# Mutating a nanobody against a CBS-domain protein

The target is a putative transcriptional regulator containing CBS domains, from Thermotogales.

Target sequence: MQNLKVKDFMTYDLTFVFENDTVEEVIEILNKTGLSGLCVVDTDLKVVGFVSEDDIIKACLPSYFNLLQTAAFLPDTNLFIKNLKNIAKEPIGKYATKPVFTVKPNDTLLYVSDMIMRKGYRIIPVVDVNNVLLGYVTRAAILQSAINIEIPGEV

Starting nanobody, numbered sequentially along its chain: QVQLQESGGGLVQPGGSLRLSCAASGFTLYDYLMYWVRQAPGEGREWVSVIRPNSDTTLYADSVKGRFTIARDNVKNTLYLLMDSLKSDDTAVYYCAAFRVDPETVGALSHWGQGTQVTVSS

The two are predicted to dock like this:
Amino acid sequence: MQNLKVKDFMTYDLTFVFENDTVEEVIEILNKTGLSGLCVVDTDLKVVGFVSEDDIIKACLPSYFNLLQTAAFLPDTNLFIKNLKNIAKEPIGKYATKPVFTVKPNDTLLYVSDMIMRKGYRIIPVVDVNNVLLGYVTRAAILQSAINIEIPGEV
Amino acid sequence: QVQLQESGGGLVQPGGSLRLSCAASGFTLYDYLMYWVRQAPGEGREWVSVIRPNSDTTLYADSVKGRFTIARDNVKNTLYLLMDSLKSDDTAVYYCAAFRVDPETVGALSHWGQGTQVTVSS
């Protein structure tokens, strides 16, 4: 039961970006990979941030958006498009979340599932003791791996 | 036994071209994330280009995009950086690096070359 570890159901996908990659390059990578977010790493591949589609979208909404009671008061989509183009060449590190919640290969399935449920993570980076990116764990990977585990004495 | 050995650096005029090579021994280059990093005097290291493992997917730093090309030769087990339209800002020591996660130990495997000097001056 508690022997199920992150390393047993993590992916070893090394898709990431660097802090000085541009917003438009990150958008292209997210589109090509289908990932909802990516680690931001330094040149030693240590995790220094995390960037999601939501982070980029939020950066393109007007600063007064959080003051609005309803989206009906937002300007038309031309403002969103203009803002996206304005940040497209900026370094992604400006929009990345820091610090990053990460897990380790020996963390238990229950611990990771608890954090997913409480914090709403869709994807969590897996790192070593030196904070080097090793891969990712996703909700789907947890479920797929768990449903395939045989309970002793059953099929 | 694992080695990365860079070559091809040197002195070049602005607007010139160079091809850097990085020969890998002791491991299969295709299985690793391969990348180039550079370091100018008195500055931190800056990534230049990446080619992903088991894929032809490449990424470039904005400062070199359109001028540099990363390429991998799996037969020769060698990584290349073709540098065109060189500028004085490209003067640096260029390092080849390799990274993968060992699927058995789930540990990081990282290898670095010793670097090759590129100097762009008139």

All structures and binding effects here come from computed models of the complex, not from measurements.

1. Val50Tyr makes the nanobody a stronger binder in the prediction. In CDR2, valine rests against target Phe18, whereas tyrosine lies against target Phe16, so a pairing of aromatic rings may explain the gain. Binder Arg52 also adds a salt bridge to target Asp13 and a hydrogen bond to Thr15, although binder Val106 loses target Met10 and Tyr12. This mutant becomes the parent, the design on which further mutations are made.

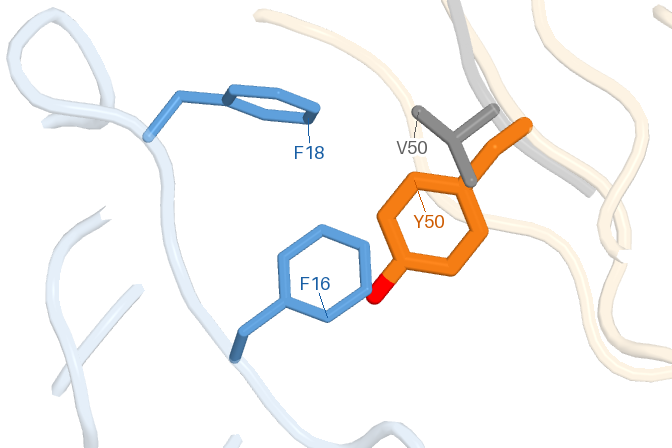
Val50Tyr, with the old side chain in gray, the new one in orange, and target Phe16 and Phe18 in blue. Dashes in these pictures mark polar contacts in a single prediction; a bond that most other predictions lack is treated as absent in the text.

2. Leu59Glu with Phe99Val appears to compromise modelled binding severely. In the parent, Leu59 of CDR2 touches target Ile29, and Phe99 of CDR3 sits against target Leu14, Leu45 and Val132. The mutant cannot be placed reliably on the target. Charging one hydrophobic contact and shrinking another could both be costly, but this pair cannot apportion the loss.

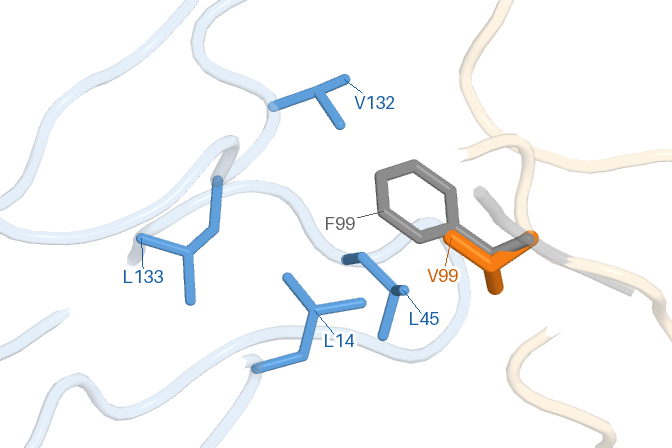
Phe99Val, laid onto the parent's pose, with target Leu14, Leu45, Val132 and Leu133.

3. Thr57Glu with Ser110Arg: a better binder, as computed. Position 57 in CDR2 has no lasting contact before or after. In CDR3, Ser110 also has none, but the longer arginine reaches target Asp44, lying against it and hydrogen bonding to its backbone. Binder Val106 meanwhile regains target Met10 and Tyr12. A positive side chain beside an acidic loop is the likelier source of the gain, though it is not tested alone. Both mutations are carried forward.

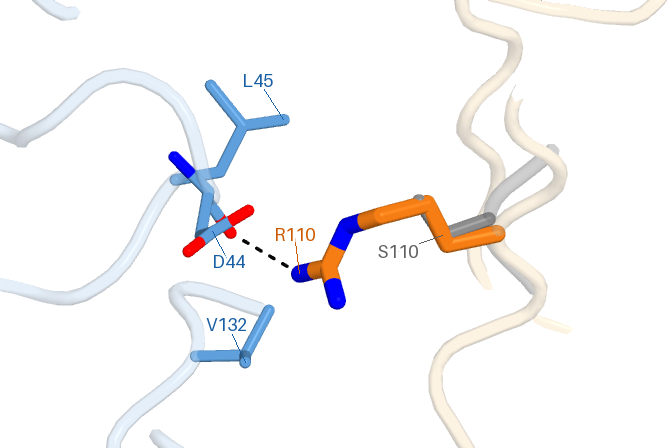
Ser110Arg with target Asp44, Leu45 and Val132.

4. If the parent undergoes Tyr35Asn and Val101Tyr, its complex is expected to form much less readily. Tyr35 in CDR1 normally hydrogen bonds to the backbone of target Thr43 and leans on Leu45, while Val101 in CDR3 fits against target Tyr12 and Leu134. No dependable arrangement emerges for the mutant. Asparagine may be too short for the first site, or tyrosine too bulky for the second.

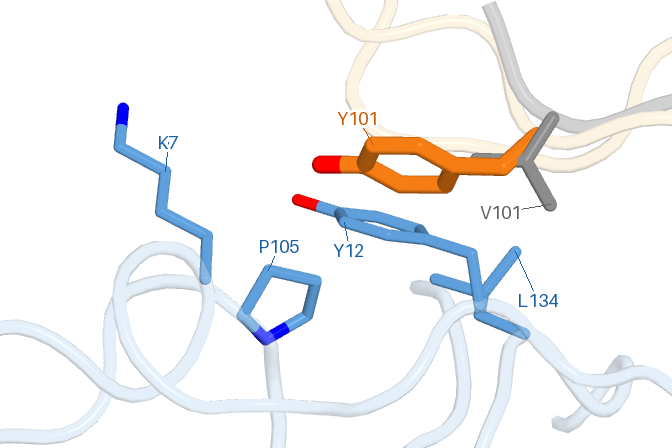
Val101Tyr with target Lys7, Tyr12, Pro105 and Leu134.

5. Under Tyr50Phe and Val106Ala, the predicted interface becomes weaker. The parent's Tyr50 now touches both target Phe16 and Phe18, but phenylalanine keeps only Phe18. In CDR3, Val106 nestles among target Lys7, Met10, Tyr12 and Pro105, of which alanine reaches only Pro105. Binder Tyr35 also loses target Leu45. The thinner packing seems to outweigh a new salt bridge between binder Arg110 and target Asp44.

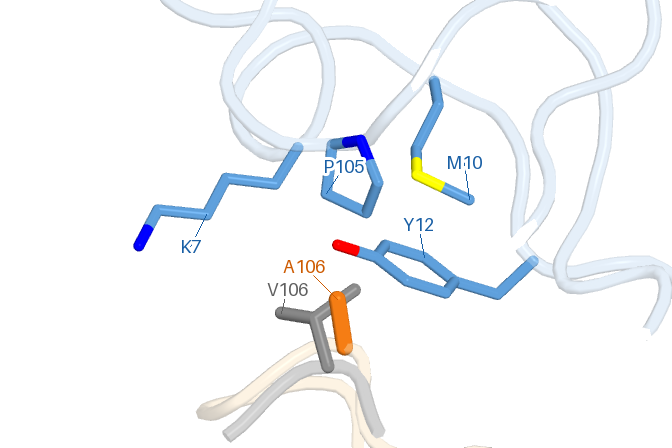
Val106Ala with target Lys7, Met10, Tyr12 and Pro105.

6. For modelled binding, Phe99Leu with Val106Gln is very harmful. Both CDR3 positions meet largely nonpolar surfaces in the parent, and the mutant finds no convincing position on the target. Leucine remains hydrophobic but lacks the broad ring, while glutamine brings a polar amide toward target Met10 and Pro105. Either could be responsible.

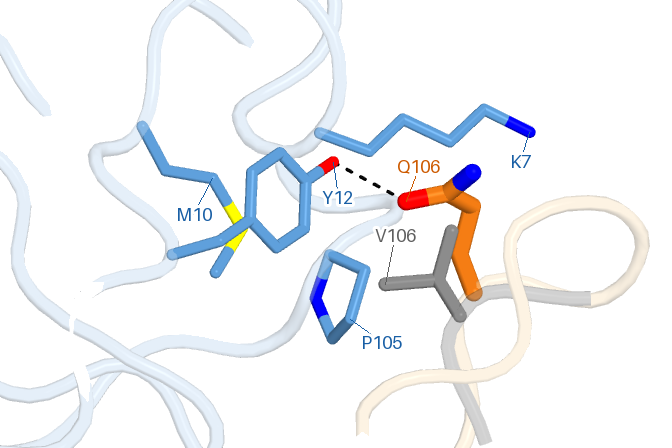
Val106Gln with target Lys7, Met10, Tyr12 and Pro105.

7. Phe99Val alone leaves the nanobody a far weaker binder in the prediction. Valine still touches target Leu14 and Leu45 but no longer reaches Val132. New contacts elsewhere, including a hydrogen bond from binder Tyr50 to the backbone of target Phe16, do not compensate. This single mutation isolates position 99 and suggests that a large ring is needed to span these three loop residues.

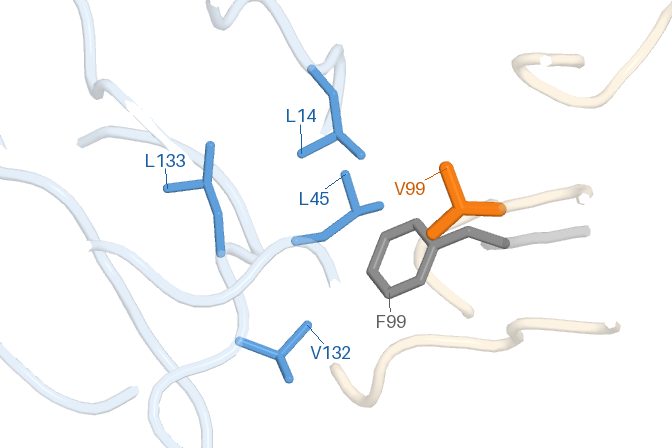
Phe99Val with target Leu14, Leu45, Val132 and Leu133.

8. In the models, Val106Glu appears to compromise binding greatly. Glutamate stays against target Lys7 and forms a salt bridge with it, but gives up Met10, Tyr12 and Pro105. A charged group pays a price for shedding water, and one ion pair probably cannot cover both that and the lost nonpolar packing.

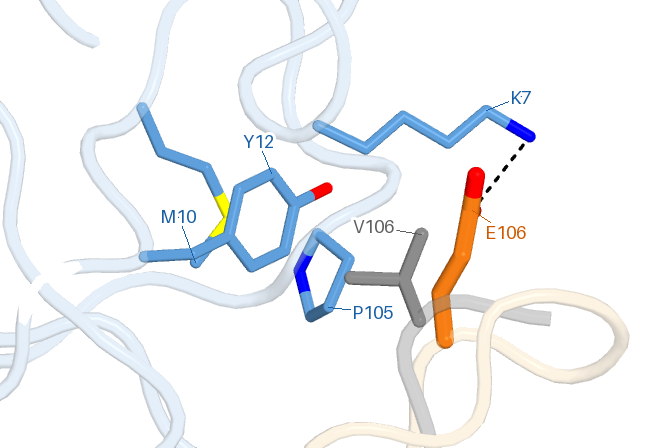
Val106Glu with target Lys7, Met10, Tyr12 and Pro105.

9. Arg100Ile with Val106Gly: a worse binder, by prediction. Neither residue at CDR3 position 100 holds a contact with the target. Glycine at 106, lacking a side chain, only grazes target Pro105 and Leu134. Binder Tyr35 loses its hydrogen bond to target Thr43, while binder Pro103 picks up target Tyr12. Removing valine's packing is the more evident explanation, though position 100 may also influence the result.

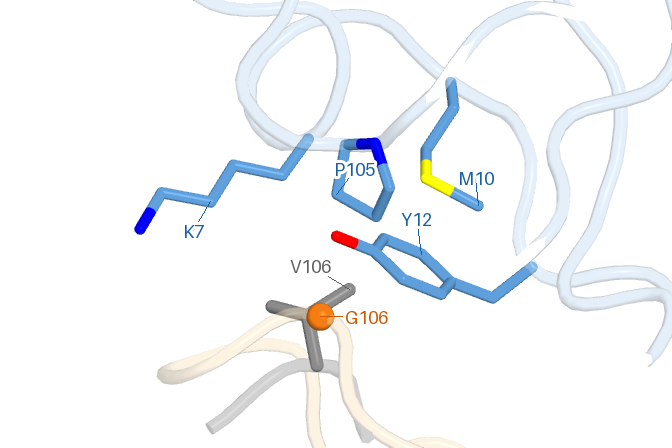
Val106Gly with target Lys7, Met10, Tyr12 and Pro105.

10. If the parent takes on Leu33Phe and Tyr50Phe, the complex is predicted to form less readily. At CDR1 position 33, phenylalanine touches target Phe16 as leucine does, gaining no new partner. Phe50 again keeps target Phe18 and loses Phe16. Binder Arg110 stops packing against target Asp44, while binder Ala108 gains target Val132. Both Phe50 mutants fare worse, but each carries a second mutation, so the missing hydroxyl cannot be singled out.

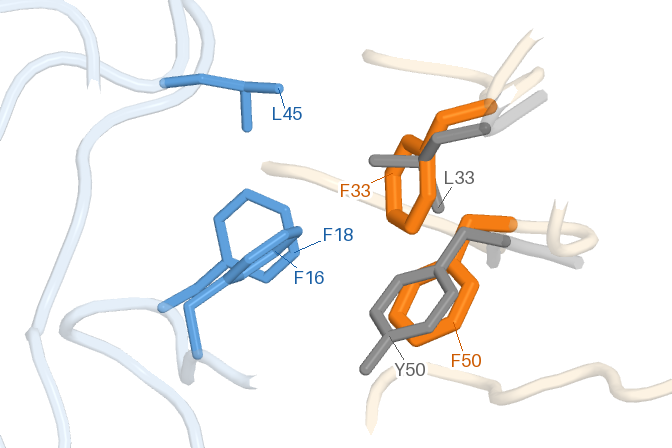
Tyr50Phe and Leu33Phe with target Phe16, Phe18 and Leu45.

11. Under Tyr35Lys, the computed interface becomes far weaker. The mutant has no trustworthy bound structure, so the explanation rests on the parent, where tyrosine bonds to the backbone of target Thr43 and covers Leu45. Lysine can donate hydrogen bonds too, but a flexible, charged chain is probably a poor substitute for a rigid ring beside leucine.

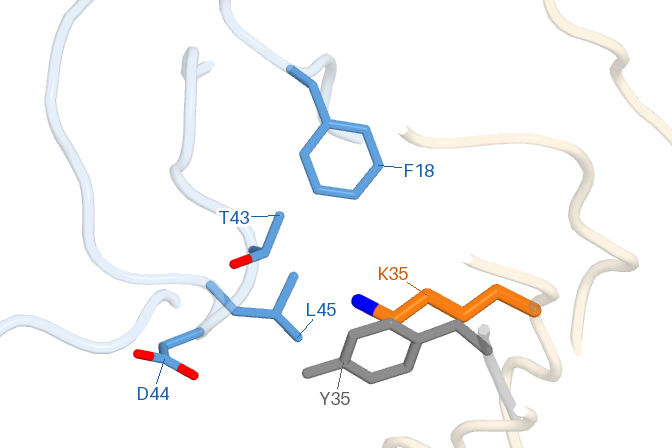
Tyr35Lys with target Phe18, Thr43, Asp44 and Leu45.

12. For predicted binding, Phe99His with Ala108Pro is highly damaging. The models settle on no reliable complex. Histidine keeps a ring, but a smaller, more polar one that may suit target Leu14, Leu45 and Val132 poorly. Ala108 in CDR3 only brushes target Asp128, Val132 and Leu134, yet proline there could distort the loop by restricting its backbone.

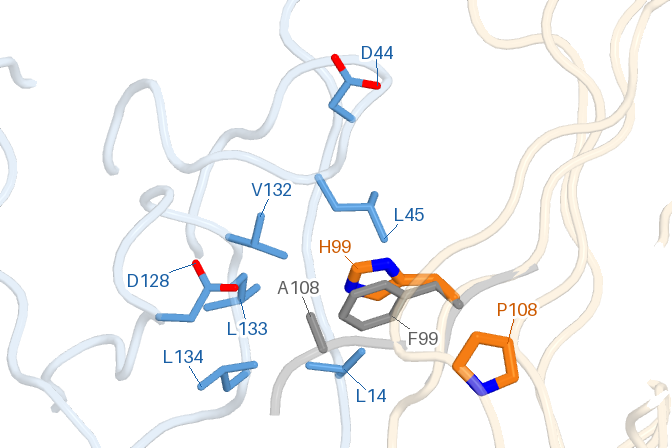
Phe99His and Ala108Pro, laid onto the parent's pose, with target residues including Leu14, Leu45, Asp128, Val132 and Leu134.

13. Tyr50Val with Val106Gly leaves a much weaker binder in the prediction. The pair shrinks the side chain facing target Phe16 and Phe18 and removes the one facing Lys7, Met10, Tyr12 and Pro105, and the mutant's placement is uncertain. The loss exceeds that of mutant 9, which also has Gly106. Trimming two sites together may be harder to tolerate, although the two mutants also differ at position 100.

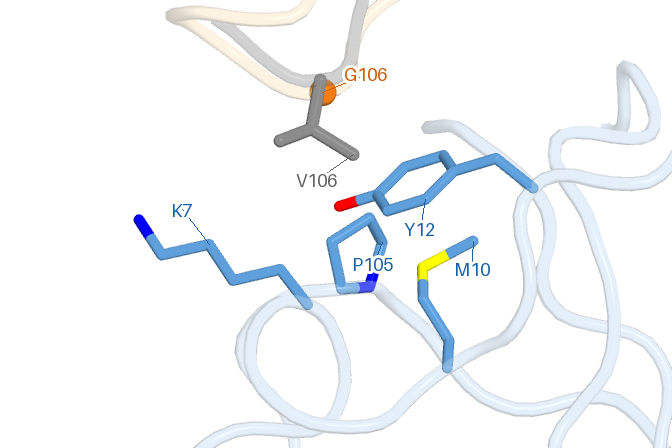
Val106Gly with target Lys7, Met10, Tyr12 and Pro105.

14. Asn54Gly with Leu109Thr appears to be about neutral for computed binding. Neither position 54 in CDR2 nor position 109 in CDR3 engages the target consistently, before or after, which probably explains the tolerance. Binder Pro103 gains a contact with target Tyr12, without clear benefit. Mutant 3 remains the parent.

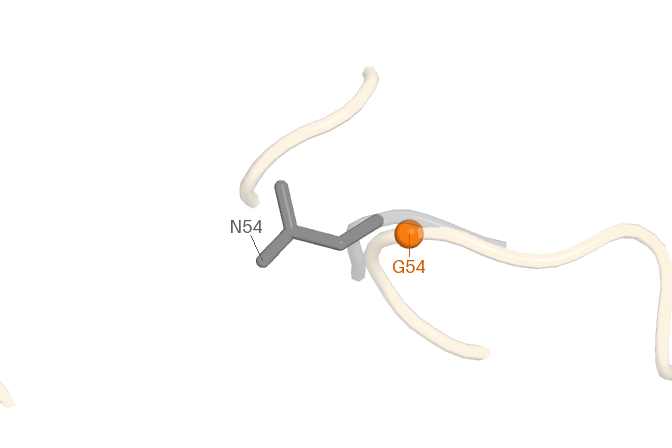
Asn54Gly, with no target residue near enough to be drawn.

15. Tyr50Val with Gly107Ile: a better binder, as modelled. Valine here touches both target Phe16 and Phe18, as tyrosine does. In CDR3, Gly107 skims target Leu134, while isoleucine makes no persistent contact, so the mutated residues' own contacts do not explain the gain. Elsewhere, binder framework residue Trp47 leaves target Asp21 for Phe16 and Val41, hydrogen bonding to the Val41 backbone, and binder Tyr35 loses its bond to target Thr43. Isoleucine may stiffen CDR3 and favor a shifted fit in which valine suffices, but neither mutation can be credited alone. Both are kept.

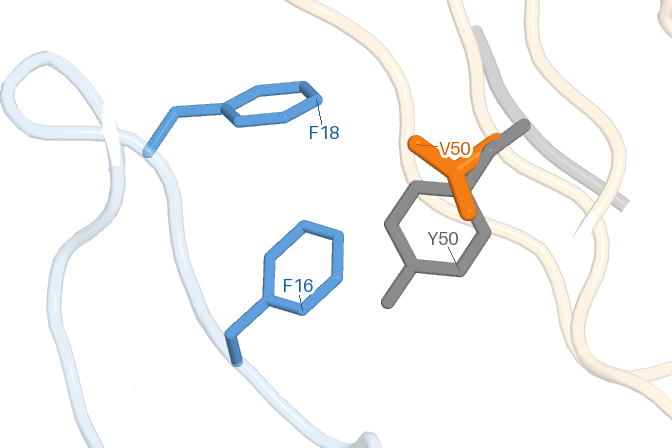
Tyr50Val with target Phe16 and Phe18.

The best design overall is mutant 15: QVQLQESGGGLVQPGGSLRLSCAASGFTLYDYLMYWVRQAPGEGREWVSVIRPNSDETLYADSVKGRFTIARDNVKNTLYLLMDSLKSDDTAVYYCAAFRVDPETVIALRHWGQGTQVTVSS

It differs from the start by Thr57Glu, Gly107Ile and Ser110Arg, with position 50 back at valine. Its predicted binding is far better than that of the starting nanobody, and its interface is modelled with moderate confidence.

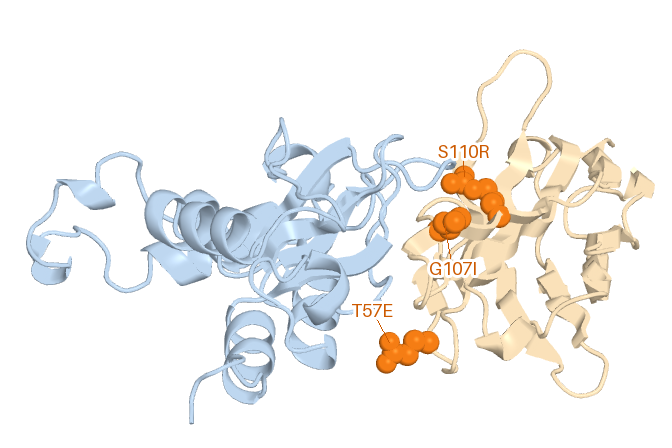
The whole final complex, with the target in pale blue, the binder in pale orange and the side chains that differ from the start as orange spheres.

Against this target, the predictions favor well-fitted hydrophobic side chains, especially in CDR3. Binder position 99 does best with phenylalanine, spanning target Leu14, Leu45 and Val132. Position 106 favors a compact nonpolar residue, valine, which ends up against target Lys7 and Pro105. Binder Val101 and Pro103 extend this surface over target Tyr12, and in CDR1, position 35 favors tyrosine against target Leu45.

Target Phe16 and Phe18 form another hydrophobic patch, covered by binder Leu33, Trp47, Val50, Leu59 and Ala61. Position 50 can take tyrosine or valine, depending on the rest of the design. The models also pair positive binder residues with the target's acids: Arg45 and Arg110 with target Asp44, and Lys65 with target Glu25.

The predictions argue against shrinking binder Phe99, placing lysine at 35, or trading the packing of Val106 for a salt bridge. Smaller or polar residues at 106 and histidine at 99 also look unfavorable, though they are seen only alongside other mutations. Positions 54 and 109, which lack lasting target contacts, appear more forgiving.